# Mutations along a minibinder's interface with tRNA pseudouridine synthase B

The target, tRNA pseudouridine synthase B from the Patescibacteria group (possibly one domain of it): MEQDLILIDKPKGITSFDVIRRLRRSYSSMHNGEKAPKIGHAGTLDPLATGLMVLGVGPGTKRLTELTKLDKEYIAEILIGESRTTSDMEGEVVEEKAVVEAVEILRSKISTALTEMIGELRLPVSAYSAIKVDGTPMYKRARMAEQKGEVVEDVPVRIMKVYEAKLLTVELYADRAVARVRFFVGSGTYIRSLAEELGRRLCYPACLHSLRRTKVGGFNIKDALQIEEVFKKAR

The starting minibinder, 83 residues long: QPVPQNKADYQQALMELYEEAESLQADTADARWIRSLLRRYYEAVDRLPDDDFAEMDRILRQGQAYAGEWLREERERQRRERQ

Structure prediction before any mutation:
Amino acid sequence: MEQDLILIDKPKGITSFDVIRRLRRSYSSMHNGEKAPKIGHAGTLDPLATGLMVLGVGPGTKRLTELTKLDKEYIAEILIGESRTTSDMEGEVVEEKAVVEAVEILRSKISTALTEMIGELRLPVSAYSAIKVDGTPMYKRARMAEQKGEVVEDVPVRIMKVYEAKLLTVELYADRAVARVRFFVGSGTYIRSLAEELGRRLCYPACLHSLRRTKVGGFNIKDALQIEEVFKKAR
Amino acid sequence: QPVPQNKADYQQALMELYEEAESLQADTADARWIRSLLRRYYEAVDRLPDDDFAEMDRILRQGQAYAGEWLREERERQRRERQ
């Protein structure tokens, strides 16, 4: 059914929540204000990331649990020489180490490290927790408590399966390097965690510079629409 | 309201609360915080295992409680201002 699944190319700078909200608004606009159907996704992408999102519409949302488990392909750029609080460019710099190696030596070290990362890795992953408030909902109290401190979160360790990790390019920029890597991974793999792990193996701080998801199972970014195209008339 | 049976159901409920809050067109610090909270709750569900229904239930109930309280207060405030 045409409306069962939608493939979209998520632009940079918005969340998966934003994608869904924009699509629901677009649907209502194109249908004289009619309430949009249920729309969900089969795997979130962070604001920094771009690329393939598989969405279920109406009855199609029942397929999302299975689709979320599919293997994924990513093209990542990993910044070598600094780490950040969020492990990506949205965070604050935490540690720096100038990259002084010749690019040929660095390329060889990166390629070796990536090969050693193929398989199962046990890596920590941050999880966000909601604010707890005594007994009754008190949004004003919760907001003020949040302003004074953060809600404590669990830090789970997850098994991440890396099937392929191919170095595409290495480029030097002043005292940093950027490695462009194609990852083919199992579900539940956090590319930010892989970027940090690469850095540890190289003895450099590292973080995720850019990320693009290009495949989800058999679904390919080449078949994806822009958000604006989803509910427009064909032709 | 249907009983949530999967992540998409929980996230749909959170999205609908967000859209309801947004429809009131309030731009106070509380209004912005409620919308931000519902967005963060939606995204927290994204990071949970597919079978962690206990945590998804907790998140949704808290979102409903906070948003419900604010929605009731904001609707009453807007009603008084129309008089």

Binder helix 1 lay against target F17 and I20 and a basic stretch formed by R21, R24, R25, K35 and K38. Helix 2 ran from target Y139 past F17 to H41 and T44. The following loop reached target T65, and helix 3 met target I131, M138 and Y139.

All structures and binding effects here were predicted by computation, not measured. A script chose the binder mutations, making each candidate from the working design, the highest-ranked sequence up to that point.

## Helices 1 and 2 along the target's charged surface

Candidate 1 carried E16D+R39K+D50P. In helix 1, E16 had paired with target K35. In helix 2, R39 had rested on target F17 and paired with target D18, while D50 in the loop had touched target T65. The candidate ranked lower. Each replacement kept those partners, with D16 adding target R24 and K39 adding target T15, but binder E22 lost its salt bridge to target R25. That loss or a proline-stiffened loop may have contributed, though the effects could not be separated.

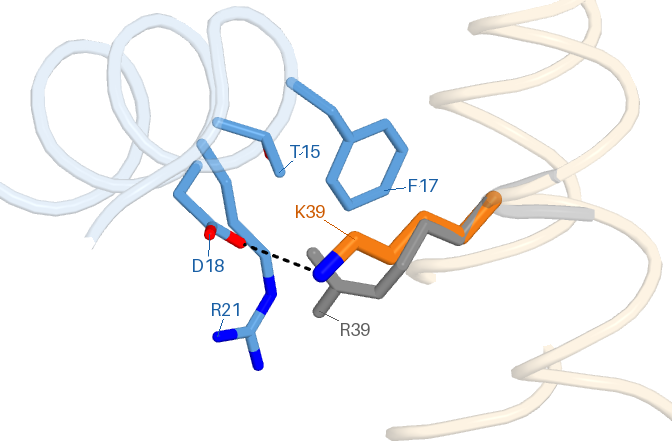
R39K beside target T15, F17, D18 and R21, with the old side chain gray, the new one orange and target residues blue. These views use one predicted model apiece and draw its polar contacts as dashes; some don't hold up in repeat predictions, and the text doesn't count them.

Candidate 2 combined E19W+R39Q+Q62E. E19 in helix 1 had formed a salt bridge with target R24, R39 had met target F17 and D18, and Q62 in helix 3 had hydrogen-bonded to the backbone of target I131. The set was predicted to diminish binding sharply, and it gave no reliable bound structure. Removing complementary charges from both helices 1 and 2 was a plausible cause.

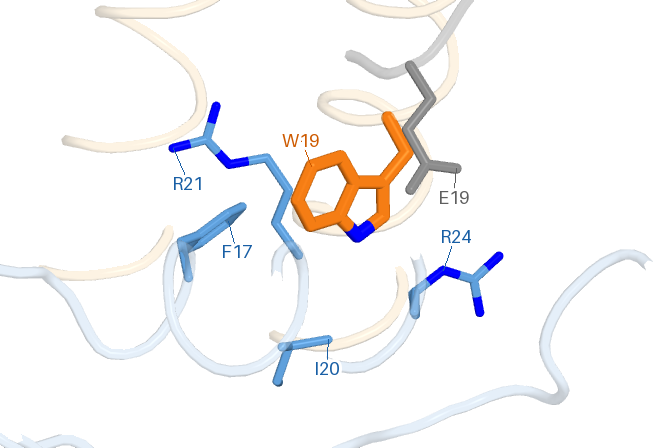
E19W with target F17, I20, R21 and R24.

Candidate 3, D9Y, replaced a helix 1 aspartate that had paired with target K38. It ranked lower. The tyrosine found no lasting partner, although binder N6 gained a hydrogen bond to the backbone of target T61, and binder A44 and I59 reached target Y128. These gains apparently did not repay the lost charge pair.

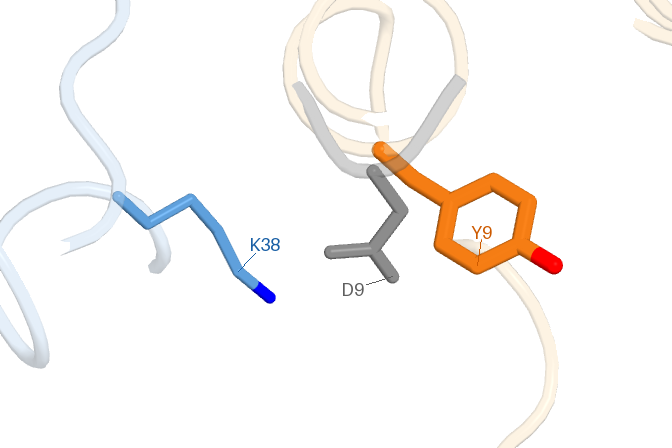
D9Y and target K38.

Candidate 4, E16M, changed the glutamate paired with target K35. Predicted binding was essentially unchanged, and the starting sequence remained the working design. Methionine lay against K35, so contact with the lysine's hydrocarbon stem may have compensated for the salt bridge, or the bridge may have been worth little.

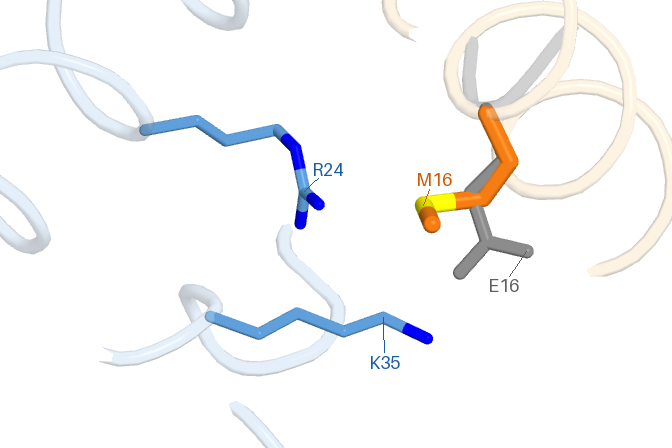
E16M near target R24 and K35.

## Helix 2 and its flanking contacts

Candidate 5 was D46G in helix 2, where the aspartate had hydrogen-bonded to target H41 and T44. The mutation was predicted to boost binding and entered the working design. Glycine bonded to T44 through its backbone. Binder Y42 now touched target H41, binder Y41 reached target Y128, and binder E43 traded its hydrogen bond with target T15 for contact with target S16. Glycine usually destabilizes a helix, but removing the side chain probably let this one settle closer to the target.

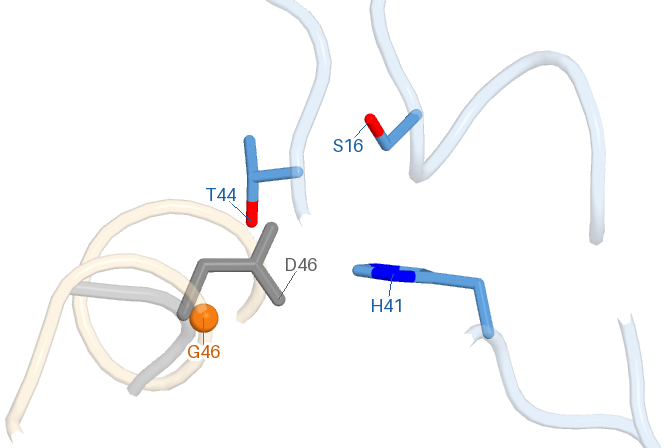
D46G with target S16, H41 and T44.

Candidate 6 introduced M15W+W33F+Y42Q. M15 in helix 1 had nestled among target F17, I20, R21 and R24. In helix 2, W33 had covered target Y139, A142, R143 and E146, and Y42 had met target F17 and H41. It ranked far lower, and the binder could not be placed with confidence. Crowding at position 15 or loss of the ring at 42 might have been responsible, but neither was isolated here.

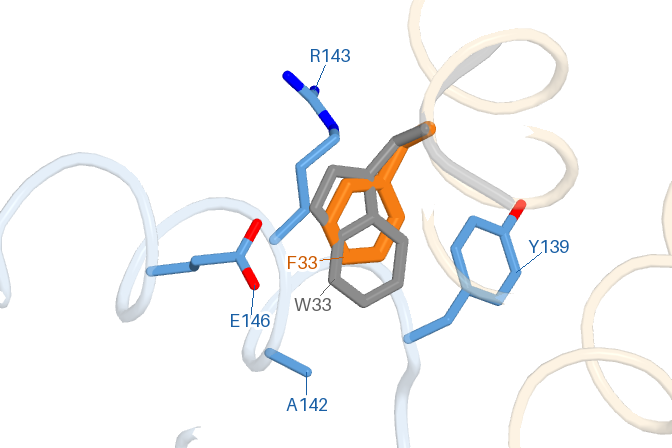
W33F laid onto the earlier design's pose, with target Y139, A142, R143 and E146.

Candidate 7, D9T, again altered the partner of target K38. Predicted binding diminished. Threonine only grazed the lysine, and binder Y41 lost contact with target Y128. Since both a small and a large neutral residue had fallen short, the negative charge seemed to be what mattered at position 9.

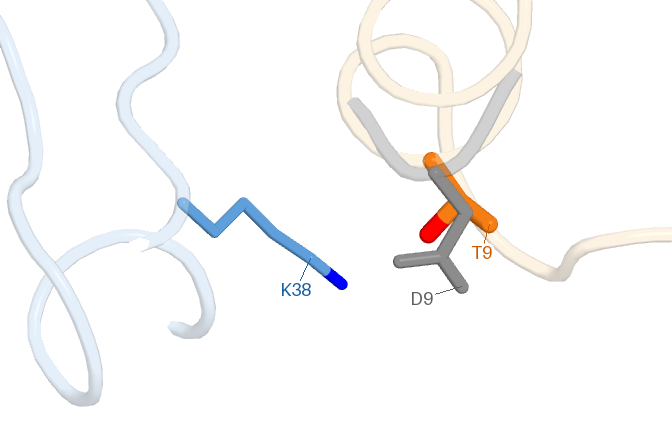
D9T and target K38.

Candidate 8 carried E19R+R39E+E69L. E19 and R39 had paired with target R24 and D18 respectively, and E69 in helix 3 had lain along target P137, M138 and Y139. The combination ranked far below the working design and yielded no dependable complex. Both charge reversals would have put like charges face to face, a likely penalty, while the effect of E69L remained unknown.

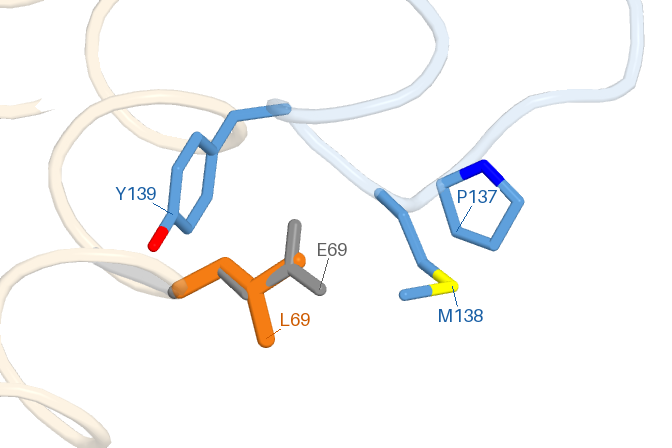
E69L laid onto the earlier design's pose, with target P137, M138 and Y139.

Candidate 9 combined M15I+W33D+A44V. M15 had sat among target F17, I20, R21 and R24, W33 had covered the target Y139 patch and hydrogen-bonded to E146, and A44 in helix 2 had touched target Y128. It ranked higher, and all three mutations were carried forward.

The binder shifted on the target. I15 kept the methionine's partners, D33 only brushed target M138 and Y139, and binder V44 and Y41 met target V133 in place of Y128. Salt bridges from binder D30 to target R143 and from binder R40 to target E146 disappeared. The new hydrophobic contact at V133 may have outweighed these losses, but no single mutation could be credited.

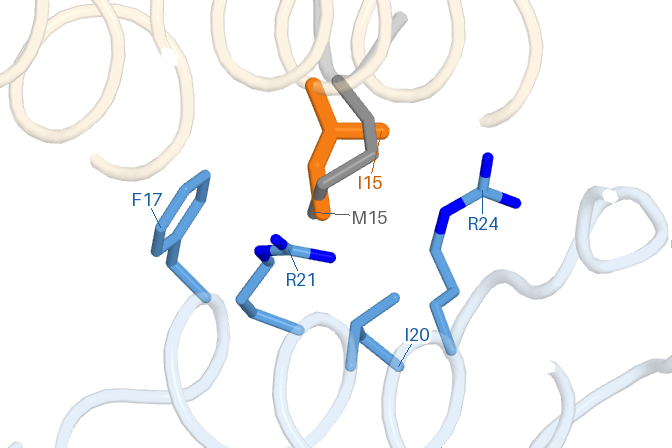
M15I among target F17, I20, R21 and R24.

## Around the loop between helices 2 and 3

Candidate 10, D50L, changed a loop aspartate that had only skimmed target T65 and T68. It was predicted to boost binding and became the working design. Leucine settled against target T65, T68 and K69, and binder E69 gained a salt bridge to target R141. Threonine methyl groups and a lysine stem offer nonpolar surface, which probably suited leucine better than a short, charged side chain.

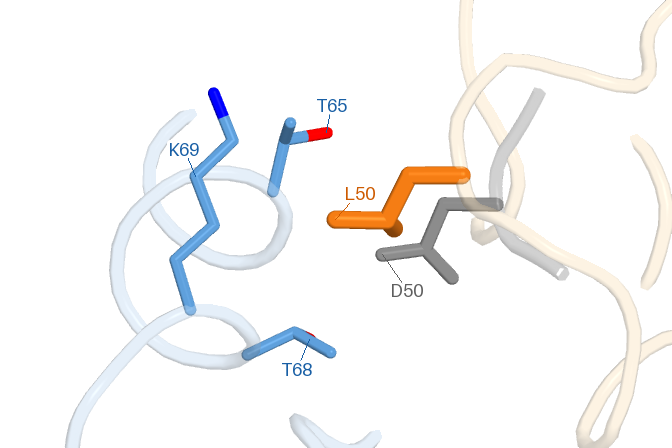
D50L with target T65, T68 and K69.

Candidate 11 was E55Y, at a helix 3 position with no persistent target contact. It ranked much lower. The tyrosine and binder L48 reached target Y128 in a shifted complex, with further new contacts at target L64 and Y190. Meanwhile, binder D9, I15 and E16 lost their hold on target K38, R24 and K35 respectively. The ring seemed to favor a placement that compromised helix 1.

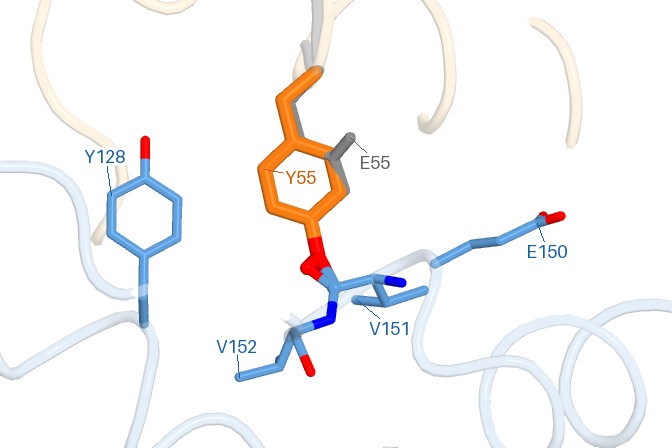
E55Y, with the old binder laid onto the new pose, beside target Y128, E150, V151 and V152.

Candidate 12 introduced A8Q+R47K+P49W. A8 in helix 1 had lightly touched target T61 and L64, R47 in helix 2 had paired with target D46, and P49 in the loop had grazed target R158. The ranking hardly moved, and the mutations were not kept. Q8 hydrogen-bonded to the backbone of target H41, K47 retained the salt bridge, and W49 leaned on R158. However, the binder shifted and lost contacts with target T65, T136 and R141, so gains and losses may have cancelled.

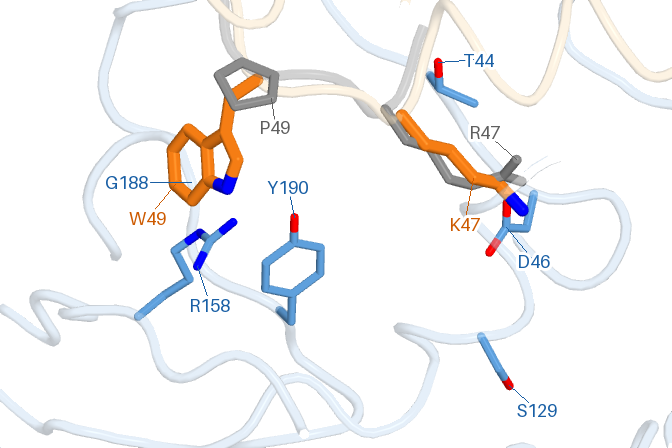
R47K+P49W with target T44, D46, S129, R158, G188 and Y190.

## The surfaces around target F17 and R141

Candidate 13, Y42A, replaced the helix 2 tyrosine lying against target F17 and H41. This one mutation was predicted to diminish binding greatly, leaving no trustworthy bound arrangement. Alanine could not fill the space of a ring, which suggested that Y42 anchored this part of the interface.

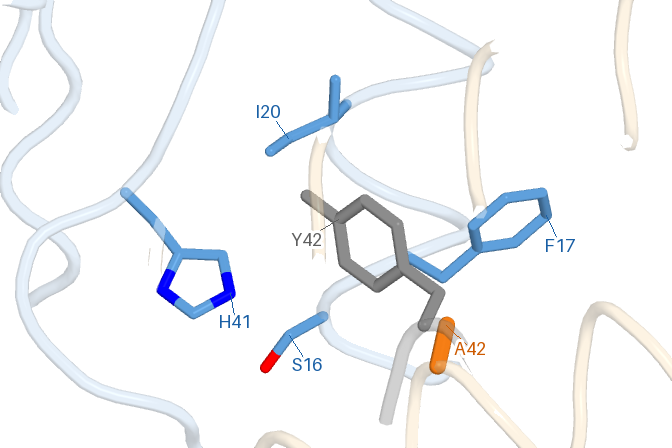
Y42A with target S16, F17, I20 and H41.

Candidate 14 carried Q12N+Y18K+D33W. In helix 1, Q12 had rested on target K38 and Y18 on target F17 and R21, while D33 had brushed target M138 and Y139. It ranked far lower, and its position on the target was uncertain. Lysine at 18 would have removed a ring from F17 and set a positive charge beside R21. That seemed a likelier cause than W33, which earlier working designs had accommodated, though the mutations were not tested separately.

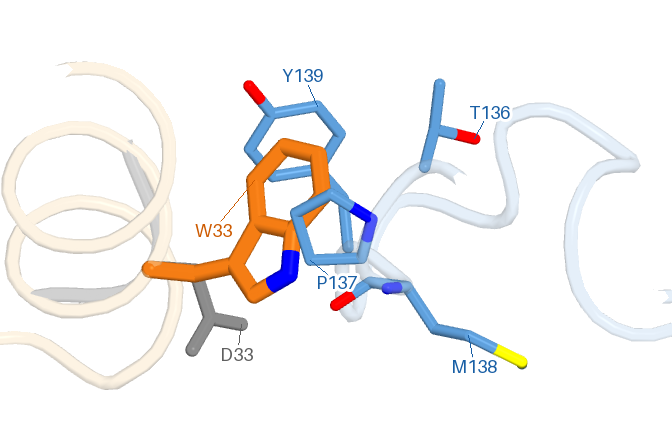
D33W laid onto the earlier design's pose, with target T136, P137, M138 and Y139.

Candidate 15 combined Q12V+Y42I+R47L. Q12 had touched target K38, Y42 had spanned target F17 and H41, and R47 had paired with target D46. Predicted binding diminished steeply. In the shifted complex, V12 still met K38, I42 kept F17 but lost H41, and L47 exchanged the salt bridge for contacts with target T44, I131 and Y190. Binder D9 parted from target K38, binder I15 left target R21 and R24, and binder R39 approached the like-charged R21. The result fitted a need for the ring at 42, although the other mutations may have contributed.

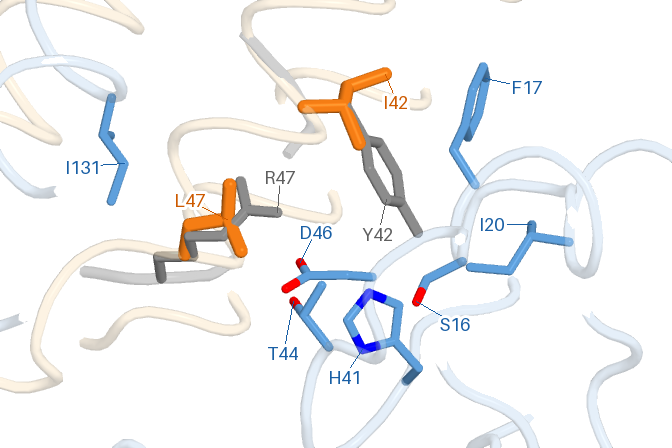
Y42I+R47L with target S16, F17, I20, H41, T44, D46 and I131.

Candidate 16, E69D, shortened a helix 3 glutamate that had paired with target R141. It ranked about level with the working design and was not adopted. Aspartate had no stable partner, and binder E73 also lost its bridge to R141. These charge pairs therefore appeared to add little, perhaps because water competed for them.

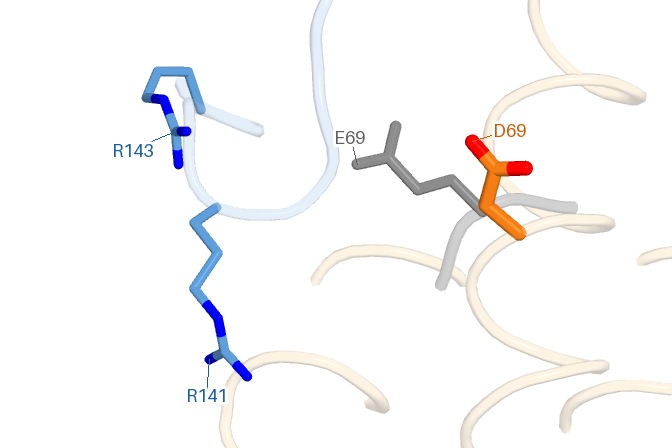
E69D near target R141 and R143.

Candidate 17 introduced N6Y+E22I+E43D. N6, in the loop before helix 1, had grazed target T65, and E22 in that helix had paired with target R21. E43 in helix 2 had touched target T15 and hydrogen-bonded to the backbone of target F17. The candidate ranked far lower, with no credible complex to inspect. Isoleucine could not keep the salt bridge and aspartate may have been too short to reach the backbone, but the cause stayed unresolved.

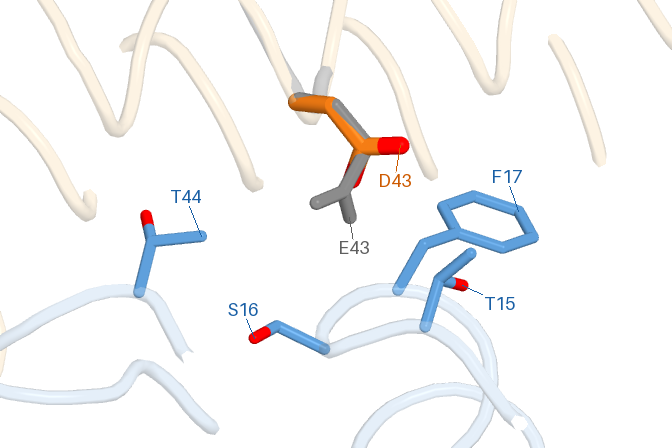
E43D laid onto the earlier design's pose, with target T15, S16, F17 and T44.

## The whole interface

The best design overall was candidate 10, which carried M15I+W33D+A44V+D46G+D50L. It ranked far higher than the start, and its interface was predicted with confidence.

Its sequence: QPVPQNKADYQQALIELYEEAESLQADTADARDIRSLLRRYYEVVGRLPLDDFAEMDRILRQGQAYAGEWLREERERQRRERQ

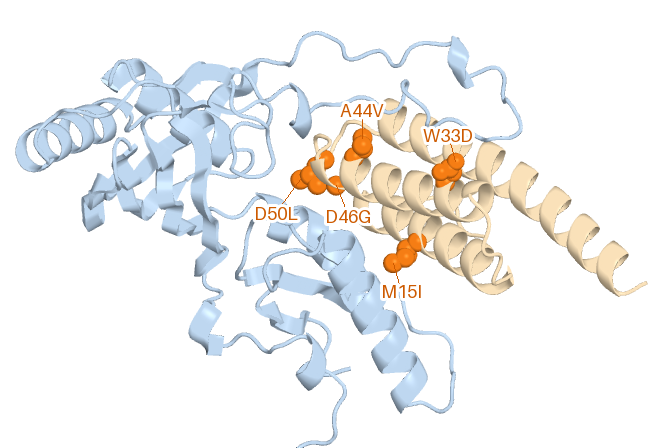
The final complex, with the target pale blue, the binder pale orange and side chains that differ from the start as orange spheres.

The predictions favored a binder that surrounded target F17 with hydrophobic and aromatic side chains: isoleucine or methionine at 15, and tyrosines at 18 and 42. The case was clearest for Y42, the only one of these changed alone. Single mutations also supported glycine at 46 against target T44, leucine at 50 against target T65, T68 and K69, and an acid at 9 facing target K38.

Combined mutations gave weaker support for keeping binder E19 and E22 opposite target R21 and R24, binder R39 opposite target D18, and a basic residue at 47 opposite target D46. The same caution applied to the reach of binder E43 and to nonpolar contact with target V133. Binder positions 16 and 69 each gave up a salt bridge at little predicted cost.

The predictions argued against removing the ring at 42, neutralizing position 9, facing target charges with like ones, and adding peripheral bulk that drew helix 1 away from the target's basic surface.